# Redesigning an antibody against an Opitutaceae response regulator

The target is a two-component system response regulator from Opitutaceae: MILYVEDEPDDAFFMARAFKQVAGAPPLRVLVDGELAVGYLEGRPPYSDRAEHPLPRVLLLDLNLPRRSGFEVLEWIRRQPHLQQLPVVVFSSSGRTDDRDRATALGVRRYIQKPTSGLGFVQVARELCGLVA

The starting antibody Fv, numbered sequentially along each chain: VH: DVQLQESGPSLVKPSQTLSLTCSVTGDSITNVRWSWIRKFPGNRLEYMGFVSFEDITYYNPSLKSRISITRDTSKNQYYLDLNSVTTEDTATYYCANGLLEYWGQGTLVTVSA VL: DIVLTQSPATLSVTPGNSVSLSCRASQSVSELLHWYQQKSHESPRLLIKYASQLDSGIPSRFSGSGSGTDFTLSINSVETEDFGMYFCQQLRSVPFTFGGGTKLEIK

The predicted pose of the binder on its target:
């Protein structure tokens, strides 16, 4: 399962469509803000049943999130011993060098700048499926 | 119980390539990030870069295109190549894990004619 | 690059006394700062993770505090094995950068 943290409905919609076009794609779950992401990863109610709410194989994380930013989620993850093996992929419209350098310092697996096309989203979905394999 | 050990030449001539090996024991290098750091005379530390799974790399812009960090997962080793060295590259070179929690013992490399 | 300024450059202390070492960042690094000890002819040893978390096996006389731009490493009742160099390092952004160090020496 891939957990996608994204507050922009259009981007979540395009990613969900892209996953349907990739054969063998894992399930995609979407959370709409950073506090929900921390709650899910920590196993707080309603996410405490890990059979129903498994830890993801990959976290796909937007940097611009309400309540808790993507960087604040990353900083929190780095302090959680049980999450140190979780691959995190930043998926952001930002091309700023500072954002890439901060994400890199926080140990992200990849930094993917959001594409401007549906075909670009399909390519990202394929890349993410390769990380799960 | 991760252990890192640097190996390579202690003397390199200017304009040549400095090549070092880090041997890792106690864990596989395949799915984690591995770093190189150097310490100049006068106690200045410089982060050089890393190699990670799928050969993803980061290089300090201060080293520009002179640096290459590679790995061989079958030998559980990763490598530093620094080309076109000058006397200013004389330093103790350390390998370390990606968050710099575990360091090798360091190897002094002197660059002189 | 994020500049880390350590002070003092040298600190002379009699064993048994307590000391504090300072690290100041040129911009906020939140809590993303490590402290290392390096004795002569040894590699750096991680003491404090994320500003305040004592690394495994490090004596409890070491502690770290601070957030943002101002950080402190404290050594309560310095022992003879504590003499050497101390470095801070930020993890907010690559390239990772280190302070210039504080030399802790016997008075």
């Amino acid at each position: 399962m891939i957990l996608y943290v994204e507050d922009e409905p259009d981007d979540a919609f395009f990613m969900a469509r892209a996953f349907k076009q990739v054969a063998g794609a894992p399930p995609l779950r979407v959370l709409v803000d950073g506090e929900l992401a921390v709650g899910y990863l920590e196993g707080r109610p309603p996410y405490s049943d890990r059979a129903e709410h498994p830890l993801p194989r990959v976290l796909l994380l937007d940097l611009n999130l309400p309540r808790r930013s993507g960087f604040e989620v990353l900083e929190w993850i780095r302090r959680q011993p049980h999450l140190q093996q979780l691959p995190v992929v930043v998926f952001s419209s930002s091309g700023r060098t500072d954002d890439r350098d901060r994400a890199t310092a926080l140990g992200v697996r990849r930094y993917i700048q959001k594409p401007t096309s549906g075909l670009g989203f399909v390519q990202v979905a394929r890349e993410l499926c390769g990380l799960v394999a | 119980d991760v252990q890192l050990q640097e190996s390579g030449p202690s003397l390199v001539k200017p304009s040549q390539t400095l090549s070092l090996t880090c041997s890792v024991t106690g864990d596989s290098i395949t799915n984690v990030r591995w770093s190189w750091i150097r310490k100049f005379p006068g106690n200045r530390l410089e982060y050089m870069g890393f190699v990670s799974f799928e050969d993803i790399t980061y290089y300090n812009p201060s080293l520009k295109s002179r640096i290459s960090i590679t790995r061989d997962t079958s030998k559980n080793q990763y490598y530093l190549d620094l080309n076109s060295v000058t006397t200013e590259d004389t330093a103790t070179y350390y390998c370390a894990n990606g968050l710099l929690e575990y360091w090798g013992q360091g190897t002094l490399v002197t660059v002189s004619a | 690059d994020i500049v880390l300024t350590q002070s003092p450059a040298t600190l002379s202390v009699t064993p048994g006394n307590s000391v504090s070492l300072s690290c100041r960042a040129s911009q906020s690094v939140s809590e993303l700062l490590h402290w290392y000890q390096q004795k002569s002819h040894e590699s750096p040893r991680l003491l404090i993770k994320y500003a305040s978390q004592l690394d495994s096996g490090i004596p409890s006389r070491f502690s770290g505090s601070g957030s943002g731009t101002d950080f402190t490493l404290s050594i309560n009742s310095v022992e003879t094995e504590d003499f050497g160099m101390y470095f801070c390092q930020q993890l907010r952004s690559v390239p990772f950068t280190f302070g210039g160090g504080t030399k802790l020496e016997i008075k």

All structures and effects described here come from prediction and may not reflect real binding.

## 1. Light L91I

Light L91, in CDR-L3, only grazes target A105. Is L91I likely to hurt the interaction with the starting design's target? Yes, predicted binding falls sharply, with no reliable placement of the antibody. Isoleucine branches closer to the backbone and may fit poorly here, though so faint a contact explains little. The starting design remains our reference.

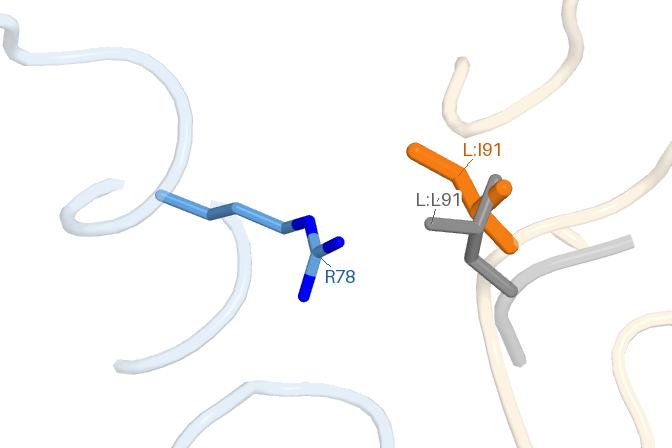
Light L91I near target R78, with the old side chain in gray, the new one in orange and target residues in blue. In every panel, a dashed line is a polar contact in that particular model; the text counts only contacts that most of the models share.

## 2. Light S93L

Light S93 rests against target D101. Would S93L bind less well than the reference? Yes, far less well in the prediction, which finds no dependable pose. A bulky, oily leucine may be a poor neighbor for that aspartate.

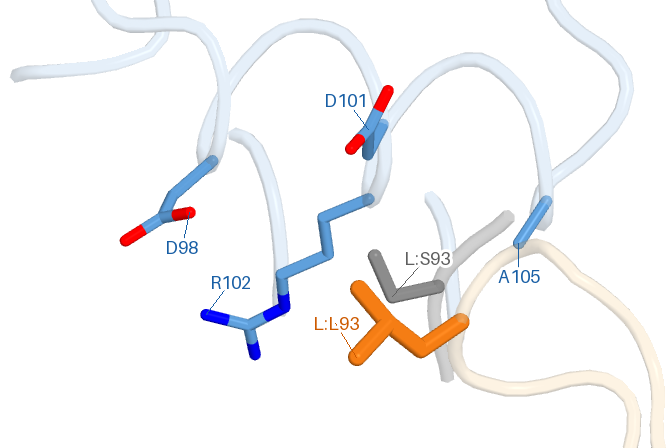
Light S93L with target D98, D101, R102 and A105.

## 3. Light R92Y

Light R92 forms a salt bridge with target D98 but also lies against the similarly charged target R102. Does R92Y retain, exceed or fall short of the reference's binding? It is predicted to exceed it. Tyrosine gives up the salt bridge, but lies along R102 and hydrogen-bonds to it, probably also relieving charge repulsion. This variant becomes the reference.

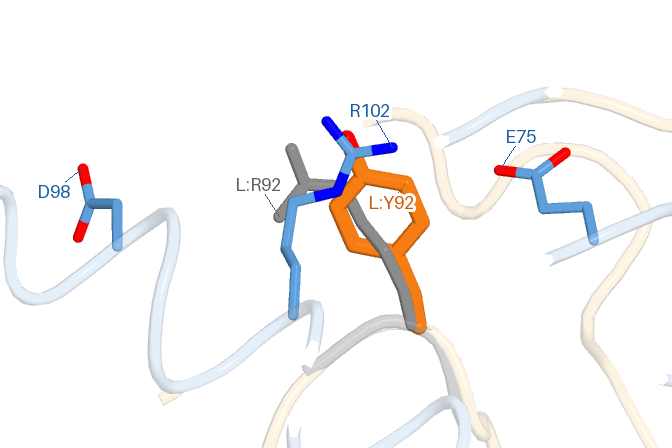
Light R92Y with target E75, D98 and R102.

## 4. Light V94E

Light V94 makes a backbone-to-backbone hydrogen bond with target D101 and nestles against D101, T104 and A105. If built, would V94E beat the reference? Probably not: it is expected to fall far short, and its pose is uncertain. Glutamate likely disturbs a snug contact while bringing negative charge toward D101.

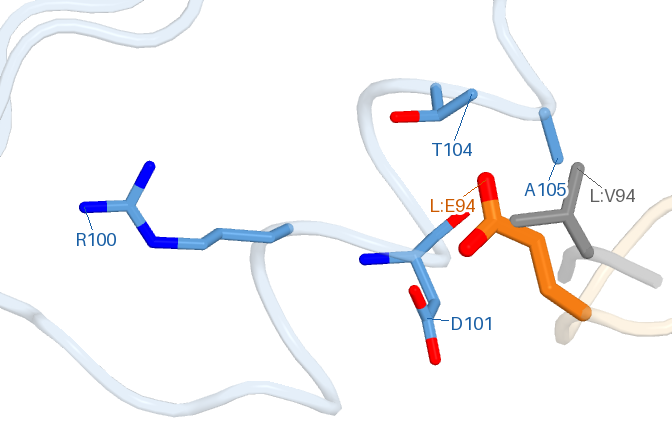
Light V94E, laid onto the reference pose, with target R100, D101, T104 and A105.

## 5. Heavy I56L + light S30D + Y92F + V94Q

Heavy I56 brushes target R109 and R110, and light S30 hydrogen-bonds to target E75. Light Y92 engages target R102, while light V94 sits on the target's D101–A105 stretch. Does changing all four improve binding? No, predicted binding declines steeply and no convincing complex emerges. An aspartate facing E75, the lost tyrosine hydroxyl and a polar replacement for valine are all suspects, but none is isolated.

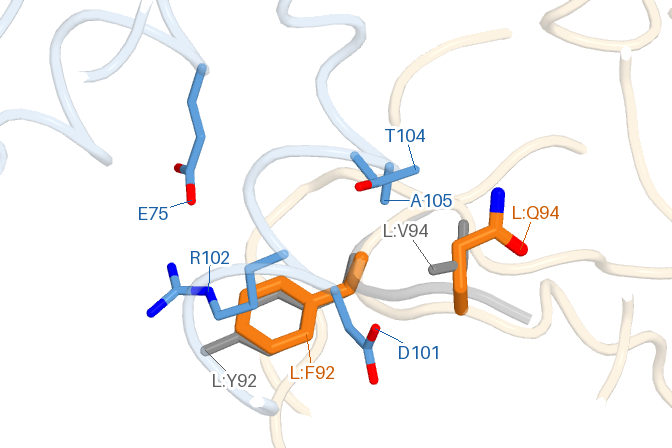
Light V94Q and Y92F, laid onto the reference pose, with target E75, D101, R102, T104 and A105.

## 6. Heavy Y58L

Heavy Y58, in CDR-H2, has no consistent contact with the target. Would Y58L make a poorer binder? Yes, a much poorer one in the model, with no settled pose. The contacts don't explain this, although the ring might support neighboring interface residues.

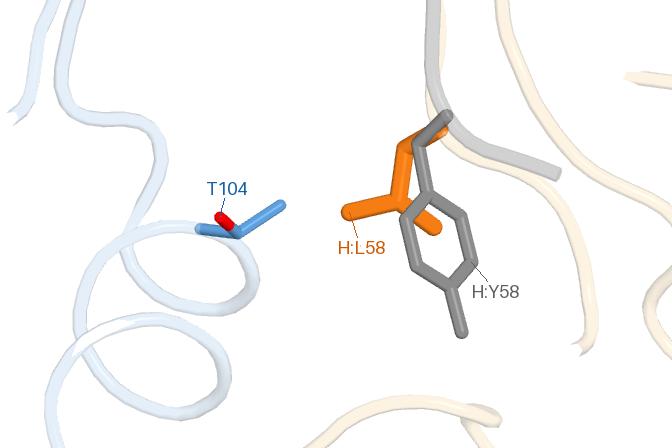
Heavy Y58L, laid onto the reference pose, with target T104.

## 7. Light L91R

Light L91 still just reaches target A105. Is L91R likely to hurt? Yes, the predicted loss is large, and the antibody cannot be placed reliably. Together with the isoleucine result, this suggests a cramped site that tolerates neither a different branch nor a long, charged chain.

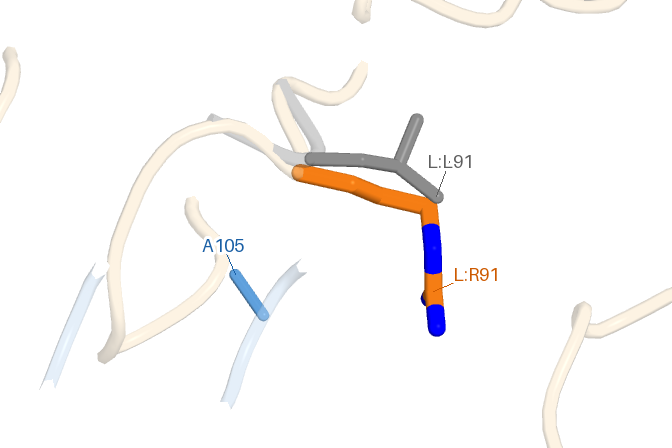
Light L91R, laid onto the reference pose, with target A105.

## 8. Heavy R33Q

Heavy R33, in CDR-H1, hydrogen-bonds to the backbone of target T104 and V108 and leans on G107. Would R33Q bind less well? Yes, modelled binding is far weaker, without a trustworthy pose. Arginine can donate hydrogen bonds to several carbonyls where a helix ends, and the shorter, neutral glutamine probably cannot match it.

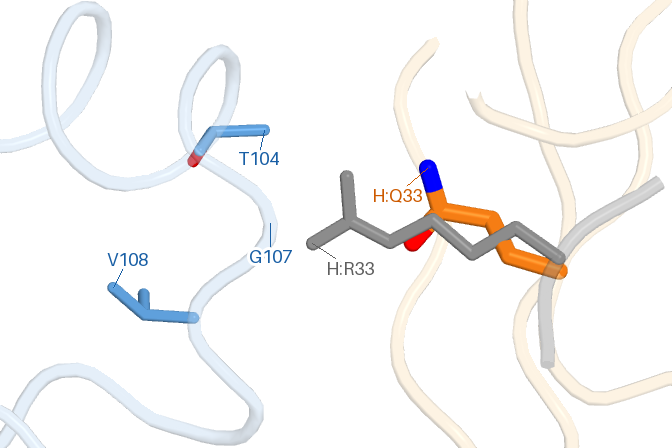
Heavy R33Q, laid onto the reference pose, with target T104, G107 and V108.

## 9. Heavy T30Q + R33Q + E54Y + light Y50R

Heavy T30 touches target Q85, heavy R33 holds the target backbone, and heavy E54 forms salt bridges with target R109 and R110. Light Y50 lies against target R78 and R79, hydrogen-bonding to the R78 backbone. Does this variant retain, exceed or fall short of the reference? It is predicted to fall far short, with its position unresolved. R33Q did as much alone, so the others cannot be judged, though removing an acid and adding a base beside arginines both look unfavorable.

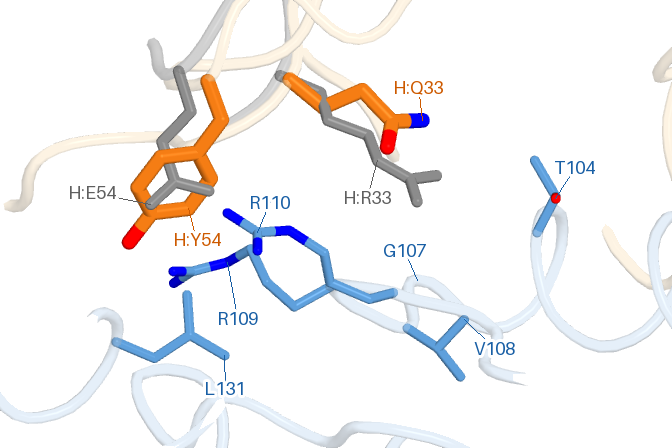
Heavy E54Y and R33Q, laid onto the reference pose, with target T104, G107, V108, R109, R110 and L131.

## 10. Light L91A

Light L91's only target contact is its slight one with A105. Would L91A beat the reference? Most likely, yes: predicted binding improves. Alanine also just skims A105, so no new contact explains the gain. A smaller side chain may let the loop settle, consistent with the crowding inferred for isoleucine and arginine. The reference now carries light L91A + R92Y.

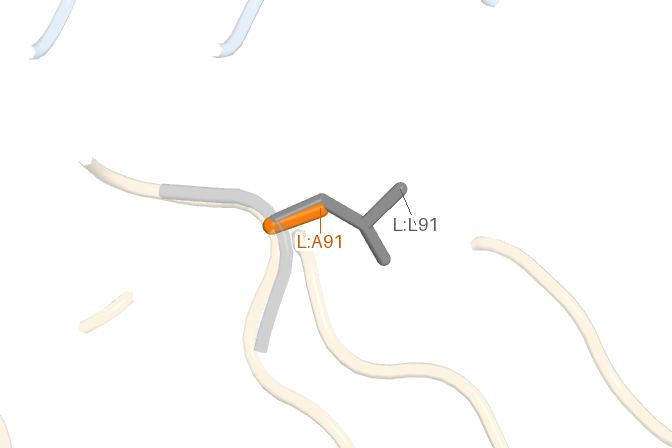
Light L91A, with no target residue close enough to be drawn.

## 11. Heavy R33W + light Y50D + A91M + V94Y

Heavy R33 bonds to the backbone of target T104 and touches G107, while light Y50 covers target R78 and R79. Light A91 grazes target A105, and light V94 contacts target D101, T104 and A105. Do these changes improve binding? No, computed binding drops heavily and the pose becomes unreliable. Losing the arginine and enlarging two apparently tight sites could each contribute, but the effects cannot be separated.

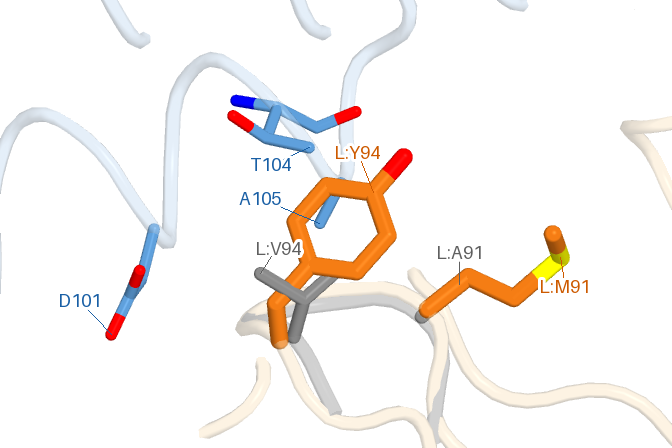
Light V94Y and A91M, laid onto the reference pose, with target D101, T104 and A105.

## 12. Heavy I56Q

Heavy I56 makes glancing contact with target R109. Would I56Q make a poorer binder? No, it is predicted to be about as good. Glutamine only brushes R109 and R110, suggesting a tolerant position at the interface's edge. The reference is unchanged.

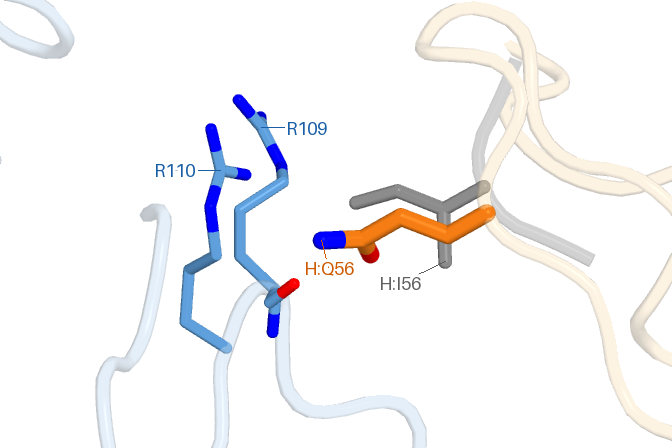
Heavy I56Q with target R109 and R110.

## 13. Heavy S52G + I56Q + L99D + light Q53E

Heavy S52 and L99 have no lasting target contacts. Heavy I56 brushes target R109, and light Q53 brushes target R79. Is this set likely to hurt? No, it is predicted to help, and all four changes join the reference.

Light E53 forms a salt bridge with R79, and heavy Q56 hydrogen-bonds to the R109 backbone. Heavy D99 just reaches target R78, while heavy G52 has no steady contact. Added negative charge near arginines is a plausible reason, but no single change can take the credit.

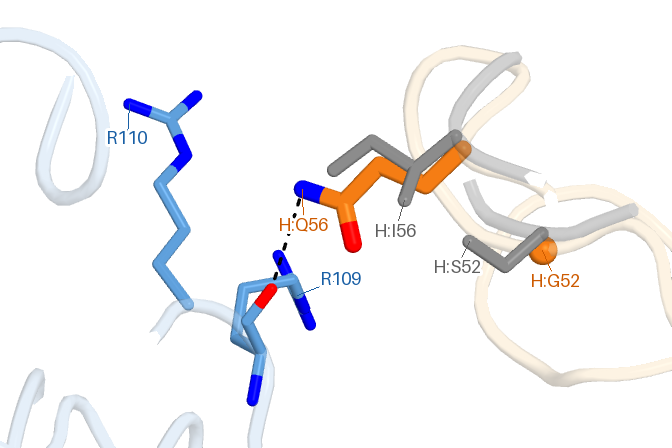
Heavy I56Q and S52G with target R109 and R110.

## 14. Heavy Q56T

Heavy Q56 now hydrogen-bonds to the backbone of target R109. Would Q56T bind less well? No, about as well, according to the model. Threonine keeps no regular target contact, so that hydrogen bond probably adds little. The reference keeps glutamine.

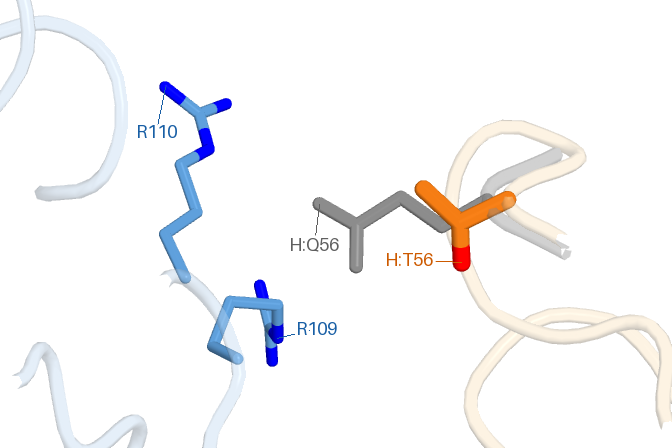
Heavy Q56T with target R109 and R110.

## 15. Light Y92D

Light Y92 lies along target R102 and hydrogen-bonds to it. Does Y92D retain, exceed or fall short of the reference? It is expected to fall short. Aspartate gains a salt bridge with R102, but loses the ring's packing and approaches the negative target E75. With both charges nearby, neutral tyrosine seems to fit better than either aspartate or arginine.

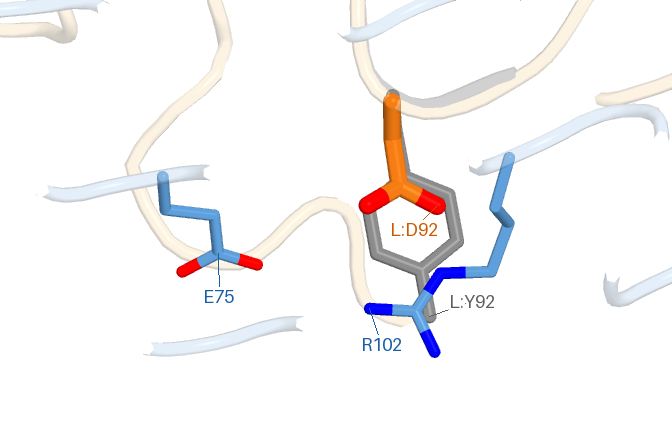
Light Y92D with target E75 and R102.

## What this target wants

The best design is variant 13, with heavy S52G + I56Q + L99D and light Q53E + L91A + R92Y. It has a confidently modelled interface and is predicted to bind far better than the starting design.

Its sequence: VH: DVQLQESGPSLVKPSQTLSLTCSVTGDSITNVRWSWIRKFPGNRLEYMGFVGFEDQTYYNPSLKSRISITRDTSKNQYYLDLNSVTTEDTATYYCANGDLEYWGQGTLVTVSA VL: DIVLTQSPATLSVTPGNSVSLSCRASQSVSELLHWYQQKSHESPRLLIKYASELDSGIPSRFSGSGSGTDFTLSINSVETEDFGMYFCQQAYSVPFTFGGGTKLEIK

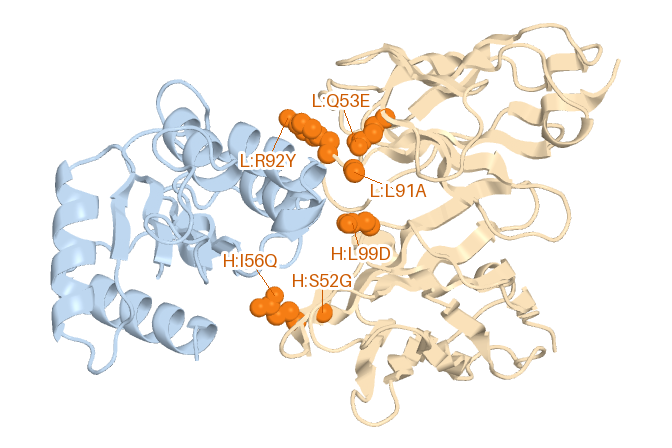
The final complex, with the target in pale blue, the binder in pale orange and side chains that differ from the start as orange spheres.

Along the target's D101–A105 helix, the predictions favor alanine at light 91, tyrosine at light 92, serine at light 93 and valine at light 94. Light F96 and heavy F50 and Y58 add aromatic contacts with target A105 and T104. Just beyond, heavy 33 is best left as arginine, bonded to the target backbone.

The modelled interface also pairs acids with target arginines: light E31 and E53 with R79, and heavy E54 with R110, though none was tested alone. Light Y50 covers target R78 and R79, light S30 and L32 meet target E75, and heavy F53 rests on target R109. Heavy 56 accepts isoleucine, glutamine or threonine.

The predictions argue against bulk at light 91 and 93, either charge at light 92, an acid at light 94, and giving up heavy R33 or the ring of heavy Y58.